The target was Ripening-related protein 2 from Mesangiospermae.

Target sequence: MQLRMLHRGKALYHLQVSHRTKATLTMNSFEKNGDGGAESECDNKFHSDNTPVVALSTGWFNKQKRCLNNITIHANGRSVAAMVVDECDSTMGCDSDHDFQPPCPNNIVDASKAVWKALGVPERDWGELDIFWSDA

Starting binder: MSIKHKIGLKMRQIDKVLRKLEKVGADKEILKMMKEDFKKAMIPFAKAKSEKELEKVLAELDKQLEEYKEYYEKVK

Co-folded model of the target and the binder:
Amino acid sequence: MQLRMLHRGKALYHLQVSHRTKATLTMNSFEKNGDGGAESECDNKFHSDNTPVVALSTGWFNKQKRCLNNITIHANGRSVAAMVVDECDSTMGCDSDHDFQPPCPNNIVDASKAVWKALGVPERDWGELDIFWSDA
Amino acid sequence: MSIKHKIGLKMRQIDKVLRKLEKVGADKEILKMMKEDFKKAMIPFAKAKSEKELEKVLAELDKQLEEYKEYYEKVK
């Protein structure tokens, strides 16, 4: 009965951080009144789409221990610094009985438009990109 | 951005608002209904086979996001 949950829990344990951590870059907005939802967890503030900020999957967010620290994102031949401001919740969807997909997988860097622009990714290709990241 | 990626974004935003509502101690029965409605919307997403079906999912999530944000502003 619990074997499905145990396998998902074991996948979460695979979230070790290194000097080059593989991740998927997604896009989000942290602004008020736009596509943003609510204040960011780290500082209870909204952030402009022009500010390089990210949300990290739950394991990497590490109960706010990375809050307001920079990470370095490597992709497209570039390196971009971005501040961690929020959690990309990877805990929802552990219930496999409903075929539910979690809103945030356990390997996500969910980044503002500023990060995507700084990496030089054309807007038509925004959405999902394989990256590496490291602590600043 | 593809419609599938837009849906992913909306899902992450809705989840964020629901977590904020929980933290501020919003009415538990209202929150339970919101969470169930959110889960219910994900069934058509998992089953969608056309862009038209995906657009319908996105429209429902847009509506949910606005409703939940409005409620959050009232109770925070």

Nobody measured binding here; all the structures and outcomes are computed predictions.

## Round 1: D15L+K16L

The starting binder was the first baseline. On its helix 1, Asp15 lay against the target's Pro103 and like-charged Asp89, while Lys16 formed a salt bridge with target Asp86 and hydrogen-bonded to the Ala38 backbone.

The way I see it, D15L+K16L was a large loss for predicted binding. The variant could not be placed reliably on the target. Losing lysine's charge pairing may have outweighed any relief of repulsion at position 15.

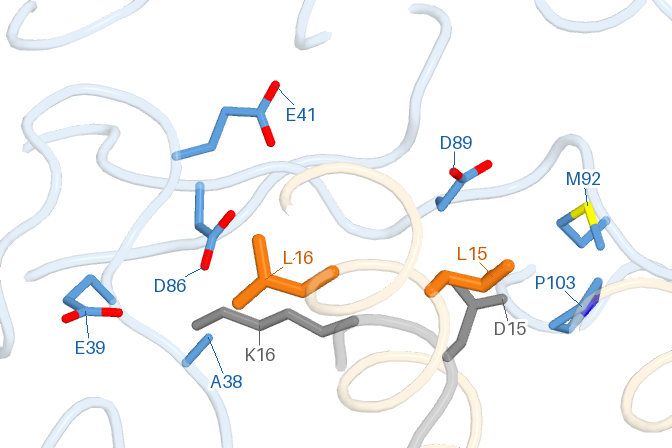
D15L+K16L near target Ala38, Asp86, Asp89 and Pro103, with old side chains gray, new ones orange and target residues blue. The close-ups each come from a single predicted structure, whose polar contacts are dashed; the text follows the consensus of the predictions, so the two can differ.

## Round 2: D15H+K23R

Binder Asp15, beside target Asp89, changed along with Lys23, which paired with target Glu41 from farther along helix 1.

The binder bearing D15H+K23R badly underperformed the baseline in the prediction. No dependable binding geometry emerged. Arginine keeps the positive charge, so I suspected the bulky histidine, though the changes weren't separated.

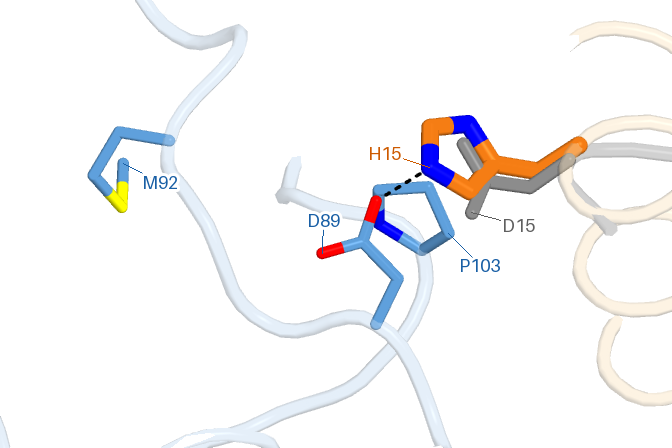
D15H beside target Asp89, Met92 and Pro103.

## Round 3: K16N+K23H

These helix 1 lysines had formed salt bridges to the target, Lys16 with Asp86 and Lys23 with Glu41.

The predicted affinity conferred by K16N+K23H trailed the baseline's by a wide margin, and the binder's position became uncertain. Asparagine is neutral and histidine mostly so, which probably left them poor partners for this acidic surface.

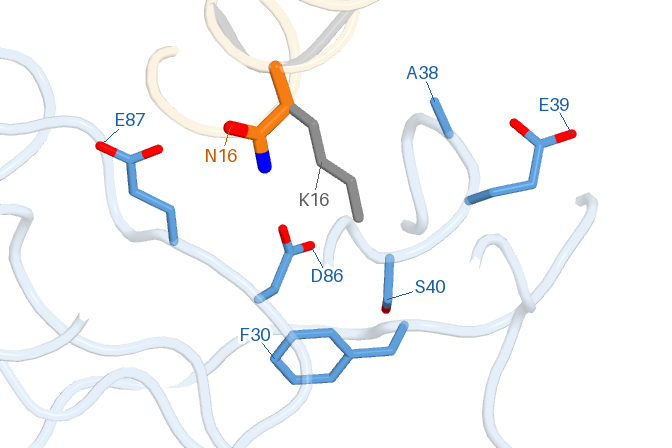
K16N, with the variant laid onto the earlier design's pose, near target Ala38, Asp86 and Glu87.

## Round 4: Q13L

Gln13 on helix 1 hydrogen-bonded to target Asn28 and the backbones of Ser29 and Gly37, while resting against Asp35 and Gly36.

Seemingly, the Q13L variant's modelled affinity was far lower than the baseline's. Leucine still touched Asp35 and Gly36, but its side chain cannot hydrogen-bond, the likely problem against this polar loop. Binder Arg12 also traded its bond to the target's Met27 backbone for one to Thr26 and stopped packing against Asp110.

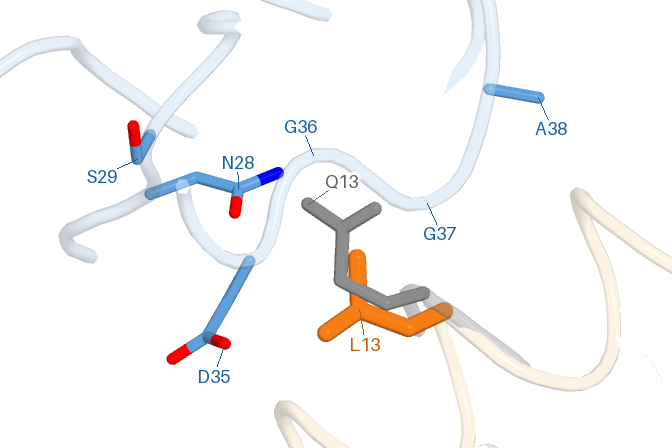
Q13L among target Asn28, Ser29, Asp35, Gly36 and Gly37.

## Round 5: L9F+R19K

On helix 1, Leu9 sat against target Asn28 and Asp35, and Arg19 formed salt bridges with target Glu87 and Asp89.

As I read the prediction, L9F+R19K was a loss for binding. Phenylalanine added contact with target Ser29, whereas lysine kept Asp89 but lost Glu87. Binder Met11 and Met42 also came away from target Pro103 and Phe100, respectively. Either the larger ring or the loss of arginine's broad charged group could have been responsible.

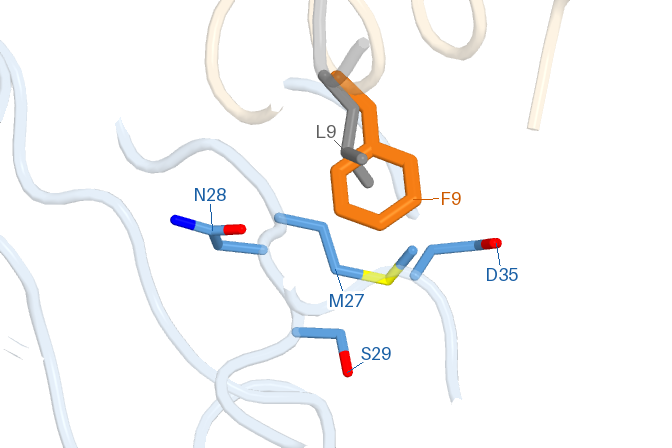
L9F next to target Met27, Asn28, Ser29 and Asp35.

## Round 6: R12L+K76Y

Arg12 on helix 1 nestled against target Cys88 and Pro103, paired with Asp110 and hydrogen-bonded to the Met27 backbone. Lys76, the binder's last residue, paired with target Glu39.

The binder bearing R12L+K76Y was predicted to fall far short of the baseline, with no trustworthy arrangement of the complex. Both changes removed a positive partner for a target carboxylate, a plausible cause.

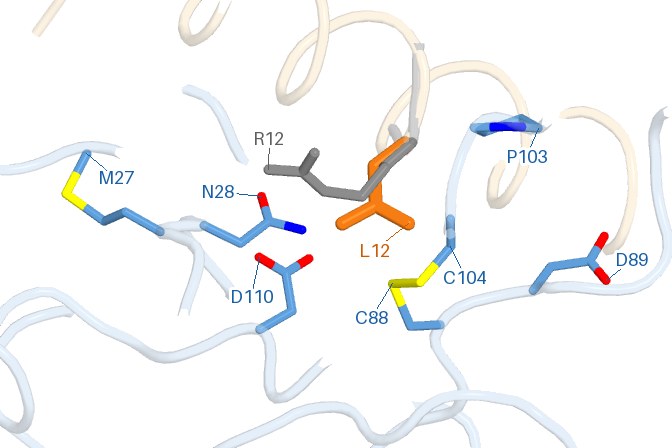
R12L, with the variant superimposed on the earlier design's pose, near target Met27, Cys88, Pro103 and Asp110.

## Round 7: Q13N+D15N

This shortened binder Gln13, which bonded to target Asn28 and nearby backbone, and neutralized binder Asp15, which faced target Asp89 and Pro103.

The computed affinity with Q13N+D15N trailed that of the baseline. Asn13 bonded to target Asn28 and the Asp35 backbone; Asn15 bonded to Asp89 and touched Met92 instead of Pro103. Those contacts looked reasonable, but binder Arg12 lost its Met27 bond and Asp110 packing, which may have cost more.

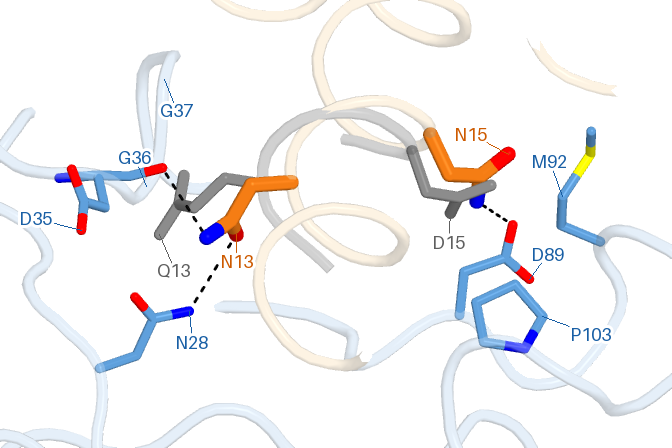
Q13N+D15N with target Asn28, Asp35, Asp89 and Met92.

## Round 8: L9Y+M11Y

Binder Leu9 had touched target Asn28 and Asp35, and its helix 1 neighbor Met11 had leaned on target Pro103.

The L9Y+M11Y variant's predicted affinity appeared much lower than the baseline's. Its placement was too uncertain to read contacts from. Perhaps the aromatic rings were too large for the helix to seat closely.

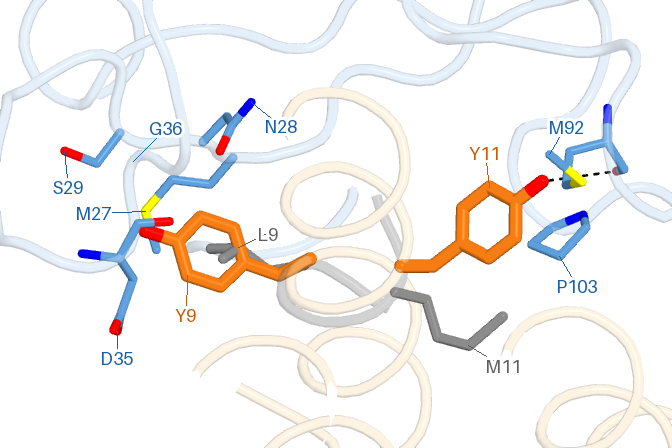
L9Y+M11Y near target Asn28, Asp35 and Pro103.

## Round 9: M42Y

Met42, on the binder's helix 2, rested against target Phe100.

To my eye, M42Y was a major loss for modelled binding. Tyrosine still reached Phe100, but binder Met11 left target Pro103, and binder Arg12 switched from Met27 to Thr26 and lost its Asp110 packing. I inferred that accommodating the rigid ring disturbed helix 1.

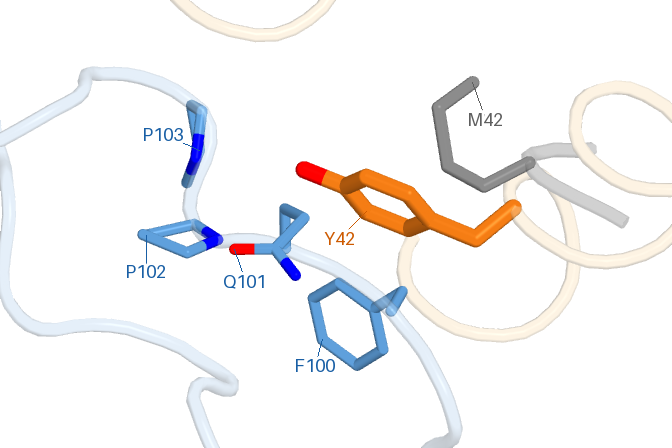
M42Y beside target Phe100, Gln101, Pro102 and Pro103.

## Round 10: V17Q

Val17 on helix 1 lay against target Gly37.

The binder bearing V17Q underperformed the baseline heavily in the calculation, and no convincing docked position was found. Glycine lets a neighbor approach the backbone closely, so a longer, polar side chain may not have fitted.

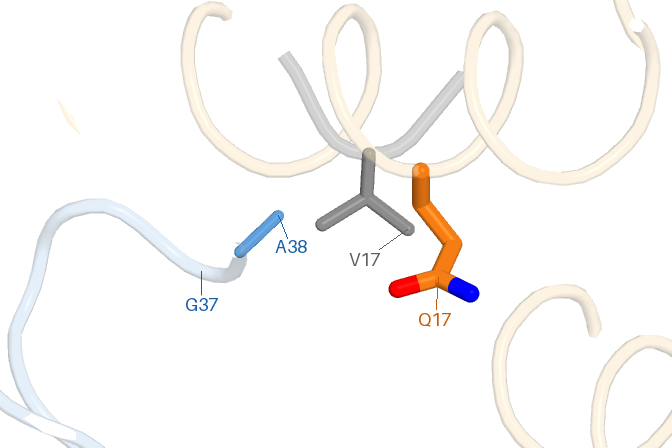
V17Q facing target Gly37 and Ala38.

## Round 11: R19K+Y72T

Binder Arg19 bridged target Glu87 and Asp89. Tyr72, on helix 3, covered target Ala38 and Glu39 and hydrogen-bonded to the latter.

The expected affinity conferred by R19K+Y72T fell below the baseline's. Lysine retained a salt bridge only with Glu87, and threonine made no lasting target contact. Binder Lys20 gained a salt bridge to Glu39 and binder Phe45 touched Gln101, but helix 1 lost other contacts, including bonds to the Ser29 and Glu39 backbones. Shorter reach at either position may have mattered.

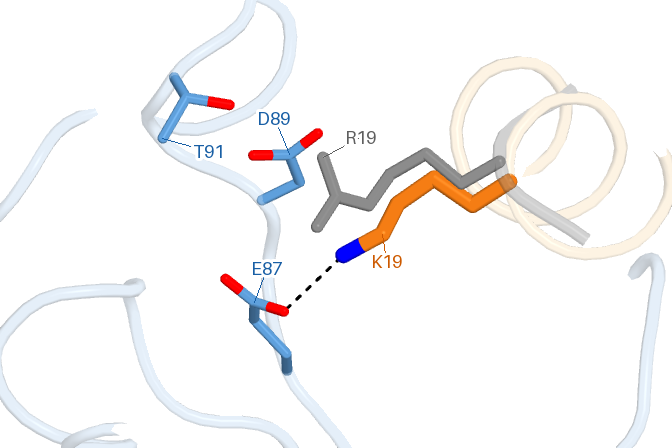
R19K near target Glu87, Asp89 and Thr91.

## Round 12: L9M+M42L

The baseline was still the starting binder, with Leu9 against target Asn28 and Asp35 and Met42 against target Phe100.

Seemingly, the L9M+M42L variant's predicted affinity was higher, and it became the baseline. Met9 kept the same partners, Leu42 only grazed target Gln101, and binder Glu73 no longer sat near the like-charged target Glu39. Reduced repulsion or methionine's flexibility might have helped, but neither change could be credited alone.

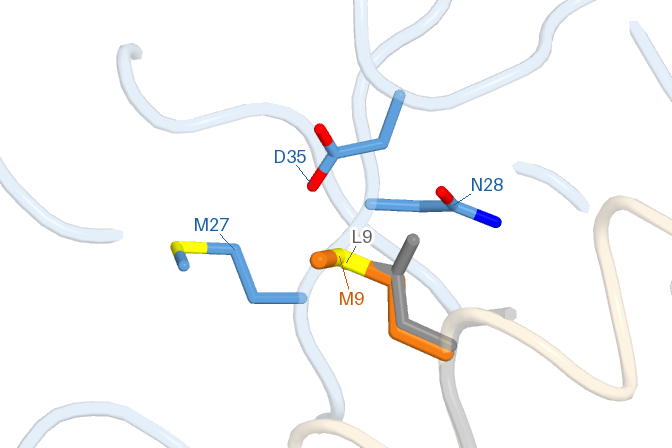
L9M against target Met27, Asn28 and Asp35.

## Round 13: R12T

In the new baseline, binder Arg12 bonded to the target's Met27 backbone, paired with Asp110 and touched Cys88, Pro103 and Cys104.

The way I see it, R12T was a severe loss for predicted binding. The complex could not be modelled with confidence. This change isolated position 12, and threonine presumably lacked both the length and the charge to fill arginine's role.

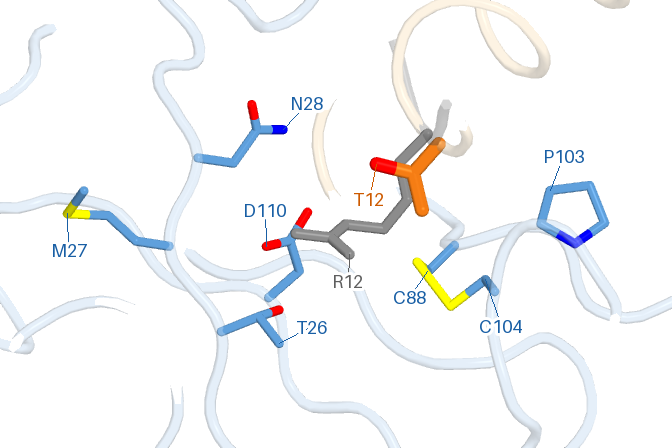
R12T among target Met27, Cys88, Pro103, Cys104 and Asp110.

## Round 14: Q13N

Binder Gln13 now hydrogen-bonded to target Asn28 and rested on Gly36.

The binder bearing Q13N outperformed the baseline in the prediction, and the change was kept. Asparagine preserved those contacts, bonded to the Asp35 backbone and touched Gly37, while binder Lys69 gained a bond to the Gly36 backbone. The shorter amide apparently suited this loop. The loss in round 7 could therefore have reflected D15N or the absence of L9M+M42L.

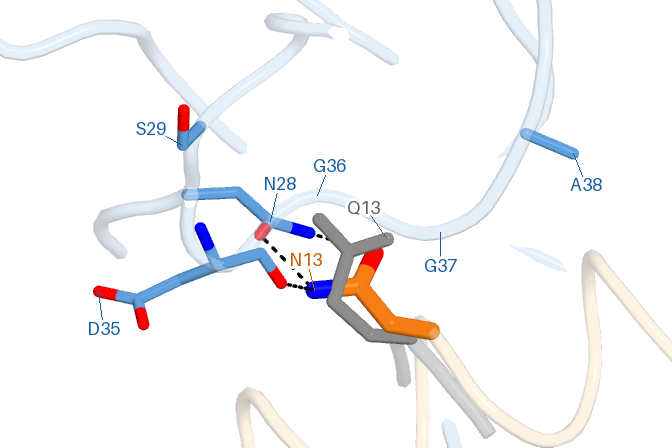
Q13N alongside target Asn28, Asp35, Gly36 and Gly37.

## Round 15: M11A+K23R

On helix 1, Met11 touched target Pro103 and Lys23 paired with target Glu41.

The modelled affinity conferred by M11A+K23R exceeded the baseline's, so both changes were carried forward. Ala11 and Arg23 kept the same partners, leaving the gain unexplained by contacts. The result did strengthen my suspicion of D15H in round 2.

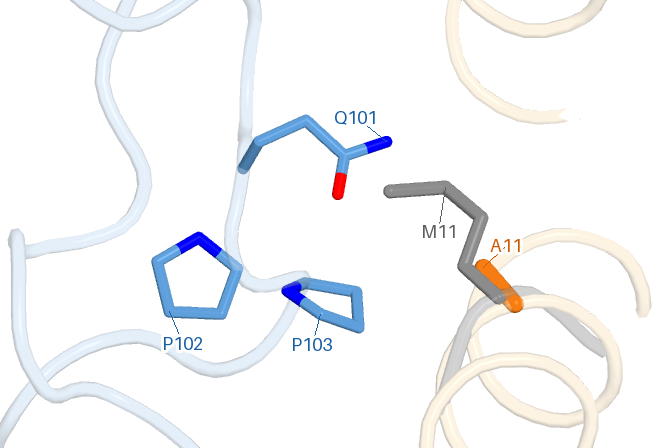
M11A near target Gln101, Pro102 and Pro103.

## Round 16: E66K

Glu66, on the binder's helix 3, had no consistent contact with the target.

The E66K variant's computed affinity seemed about the same as the baseline's, and the change was not kept. Lysine found no stable partner either, suggesting that positive charge did little without an acidic residue in reach.

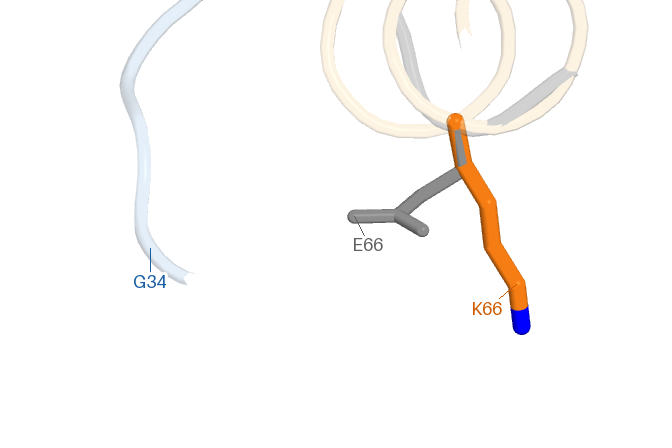
E66K with target Gly34.

## Round 17: H5S+K10F

Early in helix 1, His5 touched target Gly127 and hydrogen-bonded to Glu128, while Lys10 formed a salt bridge with target Asp35.

As I read it, H5S+K10F was roughly a non-event for predicted binding, and the baseline stood. Ser5 kept only Gly127, and Phe10 lay against Asp35. Binder Lys16 gained packing with target Ala38, while binder Lys69 lost a bond to the target's Lys32 backbone. The lost polar contacts were perhaps minor, or offset by the new packing.

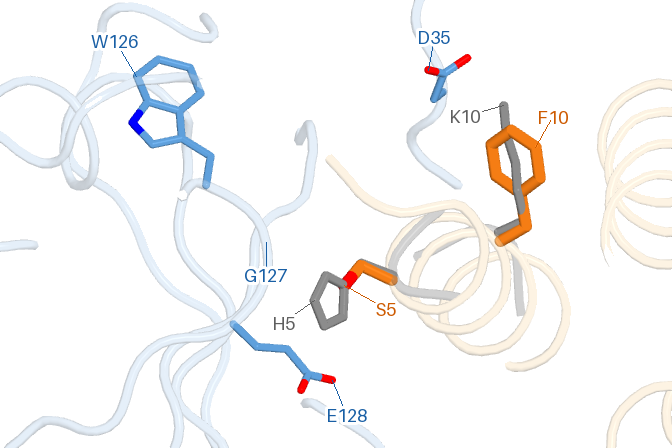
H5S+K10F near target Asp35, Gly127 and Glu128.

## What this target wants

The best design carried L9M+M11A+Q13N+K23R+M42L. It had a confidently modelled interface and was predicted to bind far better than the starting binder.

Final binder: MSIKHKIGMKARNIDKVLRKLERVGADKEILKMMKEDFKKALIPFAKAKSEKELEKVLAELDKQLEEYKEYYEKVK

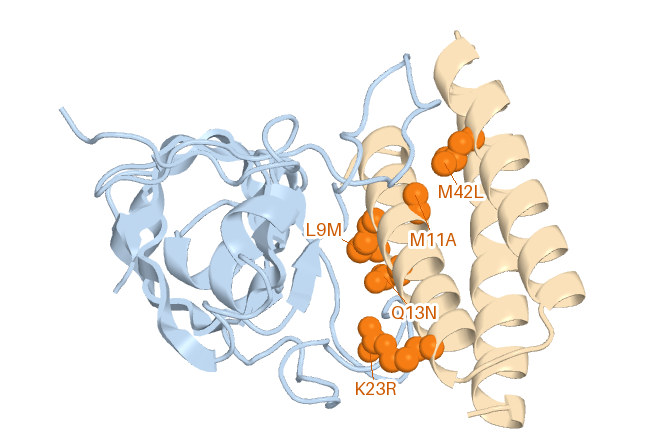
The whole final complex, with the target pale blue, the binder pale orange and side chains that differ from the start as orange spheres.

The predictions favored a helix 1 that presented long, positive side chains to the target's acidic residues. The clearest case was binder Arg12, reaching target Asp110 and the Met27 backbone. Binder Lys16, Arg19 and Arg23 met target Asp86, Glu87/Asp89 and Glu41, respectively, while binder Tyr72 and Lys76 held Glu39, although all of these were changed only in pairs.

Against the target's glycine-rich loop, the predictions favored a hydrogen-bonding amide at binder position 13, ultimately asparagine, and compact valine at 17. Nonaromatic side chains did best at 9, 11 and 42, as methionine, alanine and leucine. Binder Asp15 survived despite facing target Asp89, since every pair of changes that replaced it fared worse, whereas positions 5, 10 and 66 tolerated what was tried.

On this computed evidence, I would avoid removing the central positive charges, putting leucine at 13 or glutamine at 17, and adding aromatic bulk at 9, 11 or 42. I would also distrust any change, however good it looks locally, that pulls binder Arg12 away from target Met27 and Asp110.